# Editing a minibinder against a Nocardia recombinase-family protein

The target is a resolvase/invertase-type recombinase catalytic domain-containing protein from *Nocardia*.

Target sequence: MTLKPIAVGYLRRDIAGVAQPWNETQIRSLARRLGYNLAKTVVFGASTAHPVPELIEAARRAKADAVIVPSVTHFDGNAVPGELTRVVDVVTVSPEETYARWSLNPTRWSDHTPDPT

Starting binder sequence: PSLEELYKLFVKYQKDNEALKKIAKEVVKEVFKELARIQEEKGYIDEELAKVVLEYLDMLEKGVEKGDKTGKHIALMSLKMIIKIIAEMAQ

Predicted structure:
Amino acid sequence: MTLKPIAVGYLRRDIAGVAQPWNETQIRSLARRLGYNLAKTVVFGASTAHPVPELIEAARRAKADAVIVPSVTHFDGNAVPGELTRVVDVVTVSPEETYARWSLNPTRWSDHTPDPT
Amino acid sequence: PSLEELYKLFVKYQKDNEALKKIAKEVVKEVFKELARIQEEKGYIDEELAKVVLEYLDMLEKGVEKGDKTGKHIALMSLKMIIKIIAEMAQ
């Protein structure tokens, strides 16, 4: 498959604790099983001021269609932010759940913009 | 219905495996209509991209038939890839 979708992993190191290497392994395993190319796993700590906007920007730069997280506990409020699911699917590892993207109309489905000649 | 409308229905009915099977059949019909429209408007079709679209259609159907959480996610992801690739082919 020459056009595989891209995923970005996400976790908070202060939530993962000693489980962080296992969480990263589970993210890679789930991405592979679902058919994603995992570009990277973004890891923030408690001191990150605006984690969701930064995660959205990282997903945009990677052209990711999904963010994969160990669980919803890695988000403030223990819930998947609506601003994140506006632009990507979010998949939790444990329990395995999909929080589907609800807005399909970013400016373009591809990053391509017609070039003027 | 458009592929975007079918995506919204897929999300709406994600817990109803029989509805998802019906939606998948409508996706197949709409994809072939879109490929035919592109061929008519441009006079050609990118055959490599069309092959990838058909591969994702197969994954979508198999995922819906399996009907577990993994299979349904693969189907959801496949539908979004189909929409993305068809939009690219139409440019």

All structures and outcomes here are computed, not measured, and real binding may differ.

## Step 1

Consider T70D + K80S in the binder's fourth helix. Does it raise, lower or preserve predicted binding?

Result: It raises it, and the variant becomes the working design. Thr70 hydrogen-bonds to target Arg33 and Glu96. Asp70 instead forms a salt bridge with Arg33 and touches Leu34, though it sits near the like-charged Glu96. Ser80 gives up lysine's salt bridge with target Asp89 and meets Leu104, as does binder Ile83. Either edit could account for the gain.

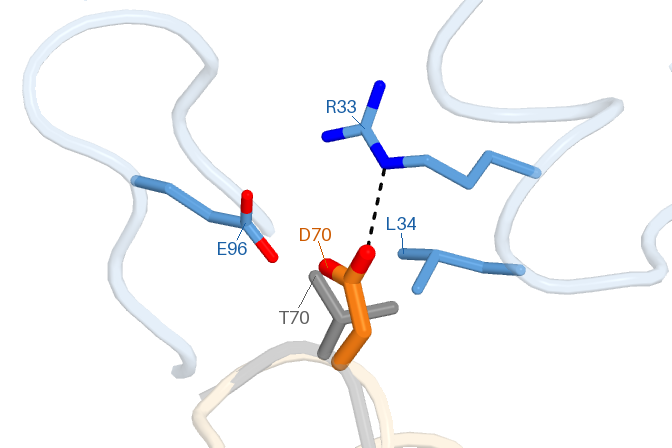
T70D near target Arg33, Leu34 and Glu96, with the old side chain gray, the new one orange and target residues blue. In every panel, a dashed line is a polar contact in that particular model; the discussion ignores those that don't recur across predictions.

## Step 2

How should Y7R, in the first helix, rank against the working design in predicted binding?

Result: Above it, so Y7R is carried forward. Tyr7 hydrogen-bonds to the backbone of target Arg101 and rests against Leu104. Arg7 does the same and also bonds to the backbone of Trp102. Its flexible side chain, rich in hydrogen-bond donors, probably suits this loop's backbone carbonyls.

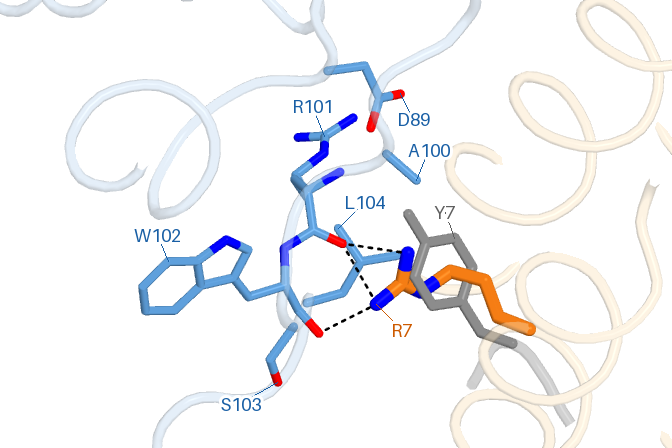
Y7R with target Asp89 and Ala100 through Leu104.

## Step 3

In the model, does M77R tighten or loosen the complex?

Result: It loosens it, and Met77 stays. Both side chains lie against target Pro5 and Tyr36 from the fourth helix. Arginine adds a hydrogen bond to the backbone of Leu34, but binder His73 loses its packing with target Thr98. Placing a charge in this largely nonpolar patch may cost more than the bond returns.

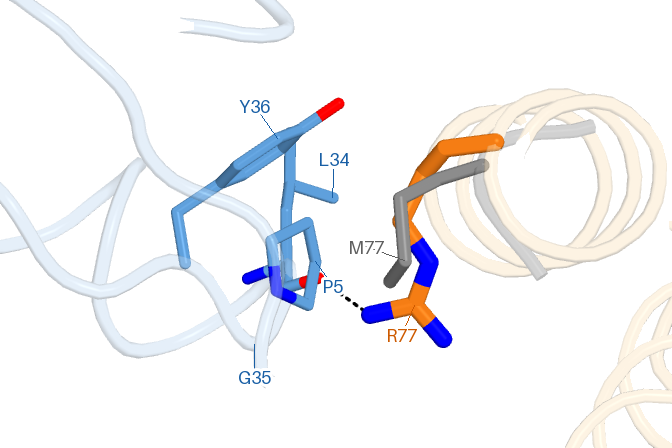
M77R with target Pro5, Leu34, Gly35 and Tyr36.

## Step 4

Consider R7Y + A50E. What happens to predicted binding?

Result: It falls, and neither edit is kept. Restoring tyrosine removes the hydrogen bond to the backbone of target Trp102, and binder His73 loses contact with target Val91. Position 50, in the third helix, has no lasting target contact as either residue. The reversion is the likelier cause, given step 2.

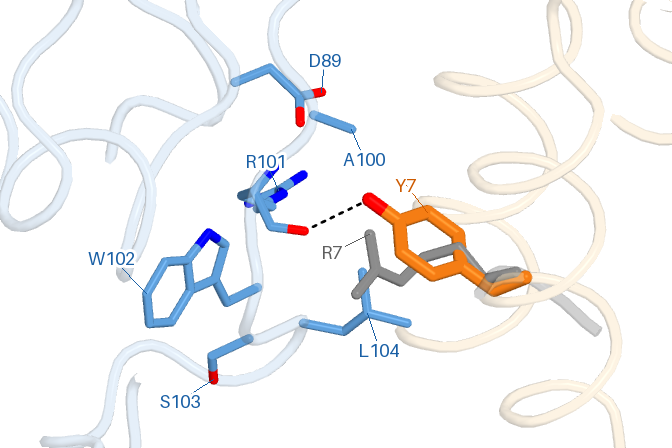
R7Y with target Asp89 and Ala100 through Leu104.

## Step 5

Where should Q14A rank against the working design in predicted binding?

Result: About level, and the working design is unchanged. Gln14, in a binder loop, only grazes target Thr98, and alanine makes no persistent contact. That marginal touch appears to contribute little.

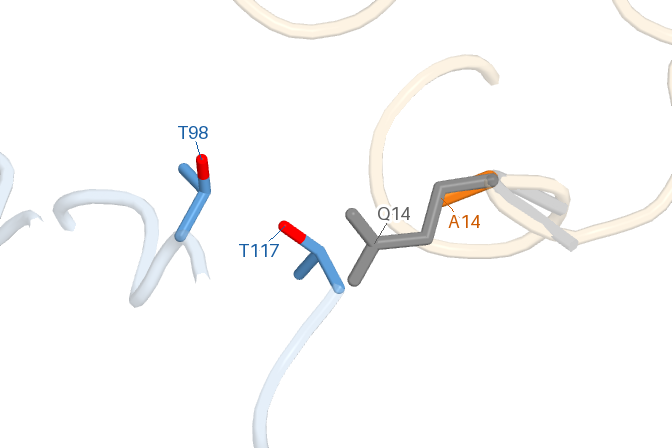
Q14A with target Thr98 and Thr117.

## Step 6

Does E4R + D70L tighten or loosen the modelled complex?

Result: It loosens it greatly, and the pair is dropped. In the first helix, Arg4 keeps glutamate's hydrogen bond to the backbone of target Leu104. Leu70 still touches target Leu34 but cannot form aspartate's salt bridge with Arg33, and binder Lys69 loses its hold on target Glu96. A nonpolar side chain between these charged target residues is a plausible culprit, though E4R may contribute.

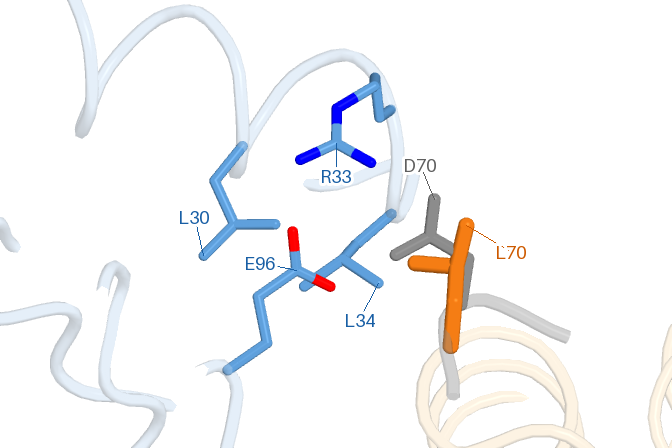
D70L with target Leu30, Arg33, Leu34 and Glu96.

## Step 7

Consider K8T + V52P. Is predicted binding raised, lowered or preserved?

Result: It is lowered, so neither edit stays. Thr8 loses lysine's faint contact with target Trp102, while Pro52 touches target Leu3 as valine does. Binder Arg7 trades its bond to the Trp102 backbone for a salt bridge with Asp89, near the like-charged Arg101. That rearrangement may matter, as may proline's tendency to disrupt a helix, here the third.

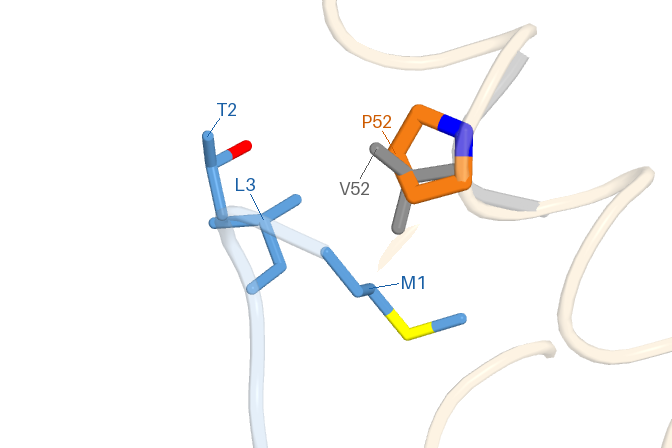
V52P with target Met1, Thr2 and Leu3.

## Step 8

How should D70R + K84R rank in predicted binding?

Result: Below the working design, which stands. Arg84, in the fourth helix, preserves lysine's salt bridge with target Asp65. Arg70 reverses the charge pairing, bridging to target Glu96 while crowding the positive Arg33. Binder Lys69 also loses its contacts with Glu96. Repulsion and competition for that glutamate could explain the decline, but D70R is not tested alone.

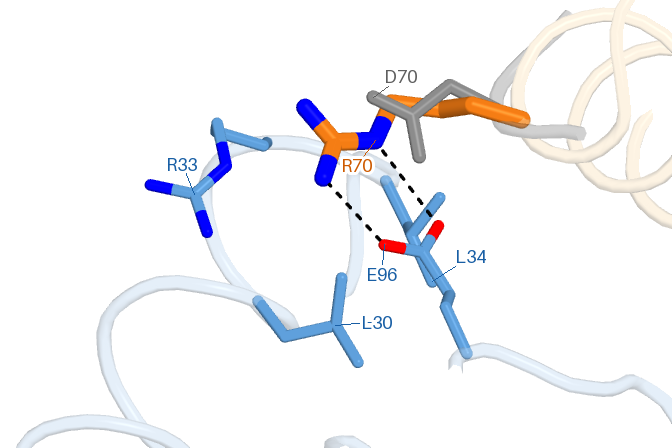
D70R with target Leu30, Arg33, Leu34 and Glu96.

## Step 9

In the model, does L49V + M77L tighten or loosen the complex?

Result: It loosens it, and both edits are set aside. Leu77 retains methionine's contacts with target Pro5 and Tyr36. Val49 loses leucine's light touch on target Leu3, and binder Glu55, Tyr56 and Met59 all lose contact with target Met1. The third helix seems to grip the target's N-terminus less well, though either edit could be responsible.

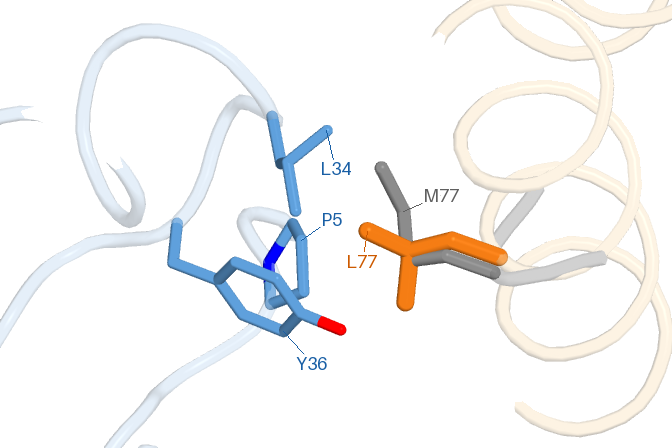
M77L with target Pro5, Leu34 and Tyr36.

## Step 10

Consider E5D + Q39K. Does predicted binding rise, fall or hold?

Result: It rises, and this variant becomes the working design. Position 5 lies in the first helix and position 39 in the second. One edit shortens an acidic side chain and the other adds a positive charge. Neither position makes a sustained target contact before or after, so the contacts do not explain the gain.

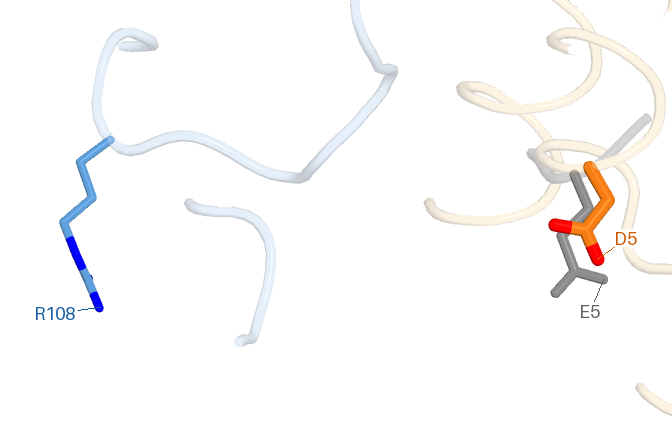
E5D with target Arg108.

## Step 11

How should Y56M + H73L rank against the working design in predicted binding?

Result: Far below it, and the pair is discarded. The model cannot place this variant reliably, so only the old contacts offer clues. Tyr56 touches target Met1 and hydrogen-bonds to the backbone of Leu3. His73 nestles among target Leu34, Tyr36, Val91 and Thr98, hydrogen-bonding to Tyr36 and Thr98. Both edits replace a polar ring with a nonpolar chain, and either could undo an anchor.

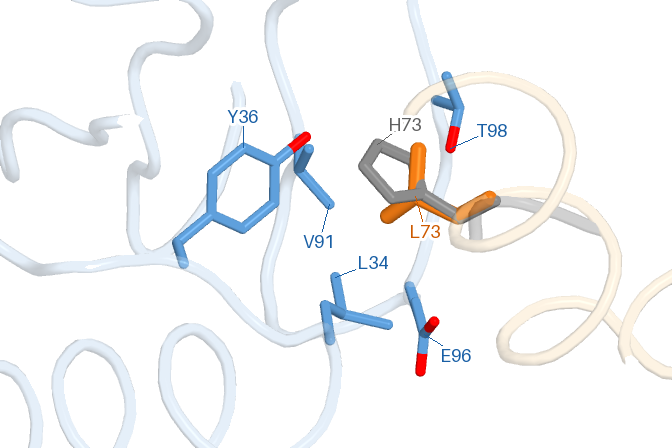
H73L with target Leu34, Tyr36, Val91, Glu96 and Thr98, the variant laid onto the earlier design's pose.

## Step 12

Does R7L + Y56M tighten or loosen the modelled complex?

Result: It loosens it severely, and the working design stands. Again no dependable binding arrangement emerges. Leucine cannot supply Arg7's hydrogen bonds to the backbone of target Arg101 and Trp102, and methionine lacks Tyr56's hydroxyl. Y56M is shared with step 11, which makes it suspect without isolating it.

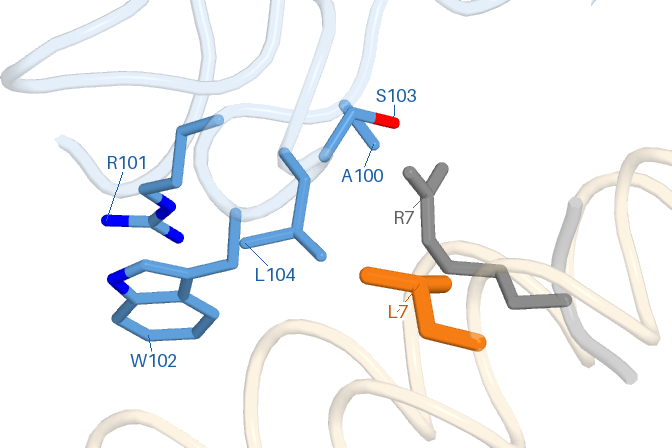
R7L with target Ala100 through Leu104.

## Step 13

Consider E4Q + R7D. What does it do to predicted binding?

Result: It lowers it sharply, and neither edit is kept. The binder shifts on the target. Gln4 loses glutamate's contacts with target Leu104 and only brushes Trp102. Asp7 bonds to target Ser103 in place of Arg101 and Trp102. Binder Val11 leaves target Ala100, and binder Lys69 loses its salt bridge with Glu97. The new contacts apparently fail to compensate.

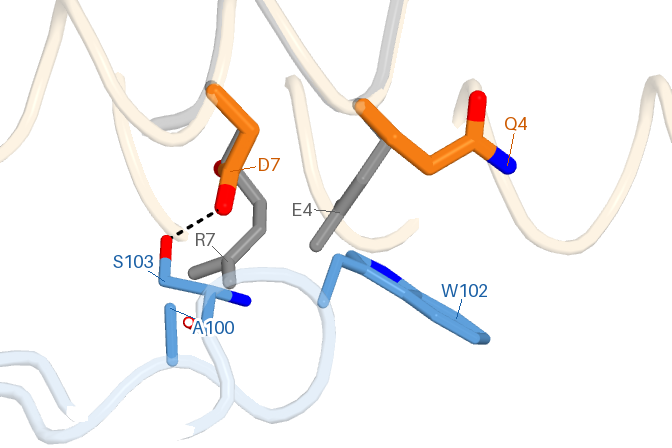
R7D and E4Q with target Ala100, Trp102 and Ser103, the old binder laid onto the new pose.

## Step 14

Where should R7Y alone rank in predicted binding?

Result: Below the working design, so Arg7 stays. Tyrosine keeps the contacts with target Arg101 and Leu104 but loses the bond to the Trp102 backbone. Binder Ser80 gains a hydrogen bond to Arg101, seemingly too little to make up for it. The reversion therefore carries a cost even without step 4's A50E.

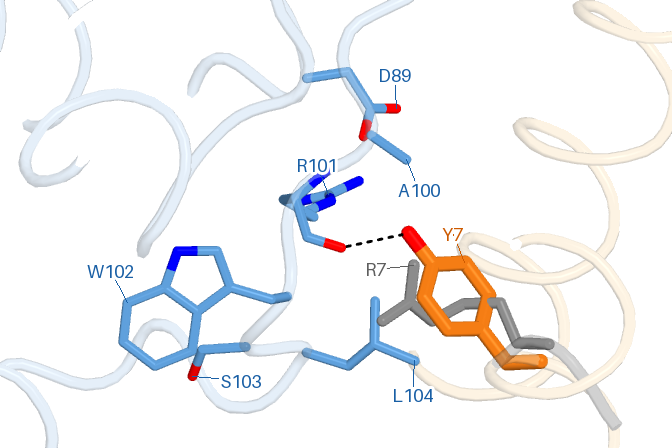
R7Y with target Asp89 and Ala100 through Leu104.

## Step 15

In the model, does R7D + K69E tighten or loosen the complex?

Result: It loosens it greatly, and the pair is rejected. Asp7 loses arginine's backbone bonds and just skims target Trp102. In the fourth helix, Glu69 still touches target Glu96 but loses lysine's bond to that backbone and its salt bridge with Glu97. Both acids seem poorly matched, one facing backbone carbonyls and the other glutamates, though their effects cannot be separated.

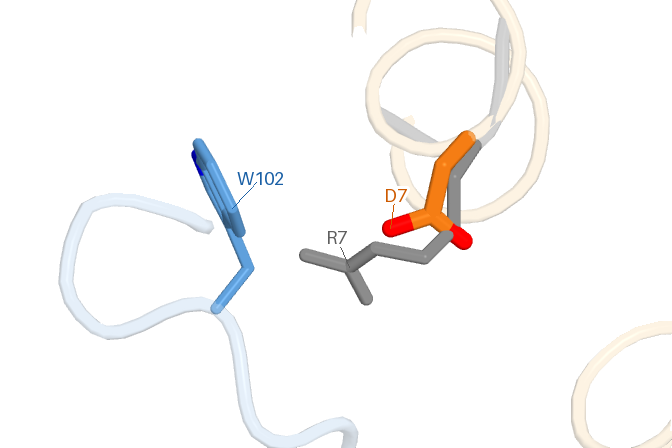
R7D with target Trp102, the old binder laid onto the new pose.

## Step 16

Consider I74Q. Does it raise, lower or preserve predicted binding?

Result: It lowers it by a wide margin, and Ile74 stays. From the fourth helix, isoleucine presses against target Leu34. Glutamine exchanges that contact for a hydrogen bond to the backbone of Arg33. Binder His73 also loses target Val91, and binder Ile85 loses target Leu3. This single edit suggests that nonpolar packing here is worth much more than a polar bond.

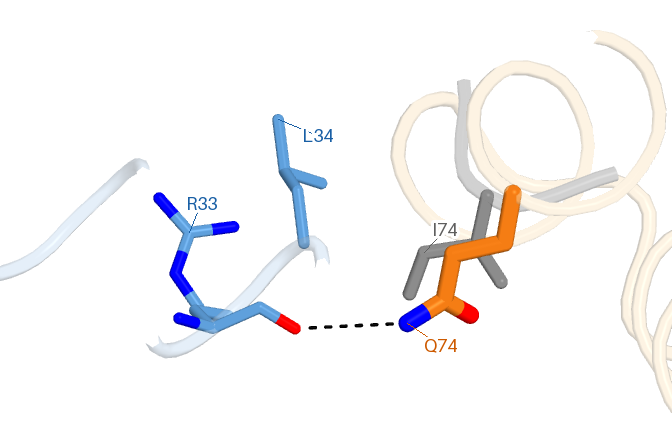
I74Q with target Arg33 and Leu34.

## Step 17

How should L49F + D70N rank in predicted binding?

Result: Below the working design, which is retained. Phe49 makes fuller contact with target Leu3 than leucine does, but binder Glu55 and Tyr56 lose target Met1 while binder Ile85 gains it. Asn70 replaces the salt bridge to target Arg33 with a hydrogen bond. Either the repacking or the lost charge could be responsible.

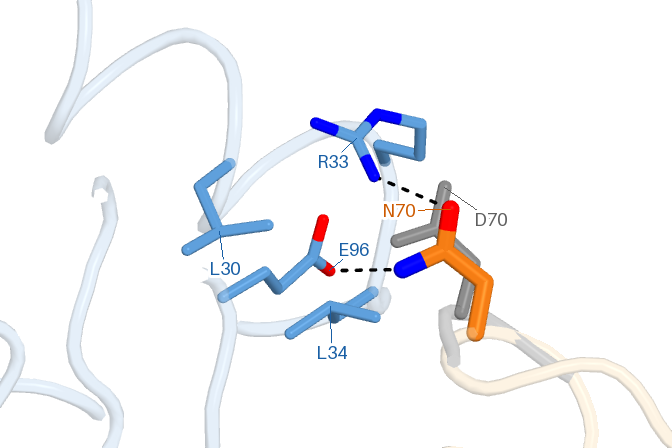
D70N with target Leu30, Arg33, Leu34 and Glu96.

## Step 18

Does D70S tighten or loosen the modelled complex?

Result: Neither, as the two rank about the same, and Asp70 stays. Serine gives up the salt bridge and the packing against target Arg33 and Leu34, but hydrogen-bonds to both Arg33 and Glu96. Relief from repulsion with Glu96 may offset the loss. Negative charge thus appears optional here, which casts some suspicion on L49F in step 17.

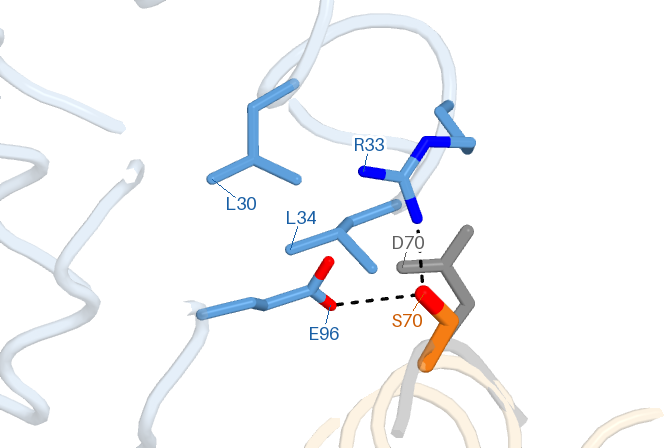
D70S with target Leu30, Arg33, Leu34 and Glu96.

## What the target wants from a binder

The best design comes from step 10 and carries E5D + Y7R + Q39K + T70D + K80S. Its predicted binding is far better than the starting binder's, and the model is confident in its interface.

Final binder sequence: PSLEDLRKLFVKYQKDNEALKKIAKEVVKEVFKELARIKEEKGYIDEELAKVVLEYLDMLEKGVEKGDKDGKHIALMSLSMIIKIIAEMAQ

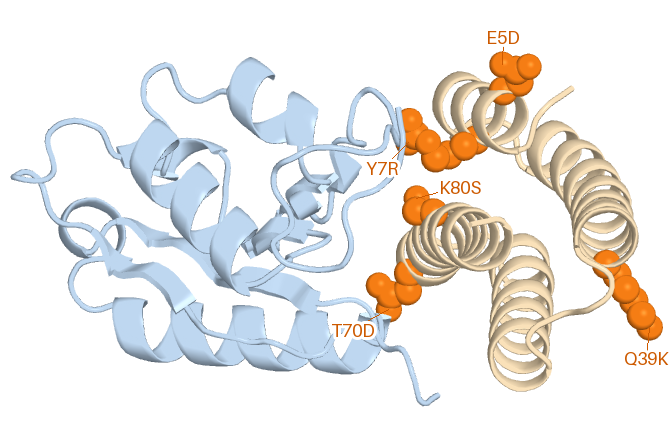
The whole final complex, with the target pale blue, the binder pale orange and side chains that differ from the start as orange spheres.

The predictions favor a long hydrogen-bond donor at binder position 7, where arginine reaches the backbone of target Arg101 and Trp102. On the fourth helix, they favor nonpolar Ile74 against target Leu34 and Met77 against Pro5 and Tyr36. Single edits support these choices. Position 70 does about equally well with aspartate or serine, both small and able to engage target Arg33.

The predictions also favor keeping binder His73 beside target Tyr36 and Thr98, Tyr56 at the target's N-terminus, and a positive Lys69 facing target Glu96 and Glu97, although these are changed only in paired edits.

They argue against glutamine at binder position 74, arginine at 77 and tyrosine at 7, and less directly against aspartate or leucine at 7 and leucine or arginine at 70. In these models, an added hydrogen bond does not pay when it puts a polar group in a nonpolar patch.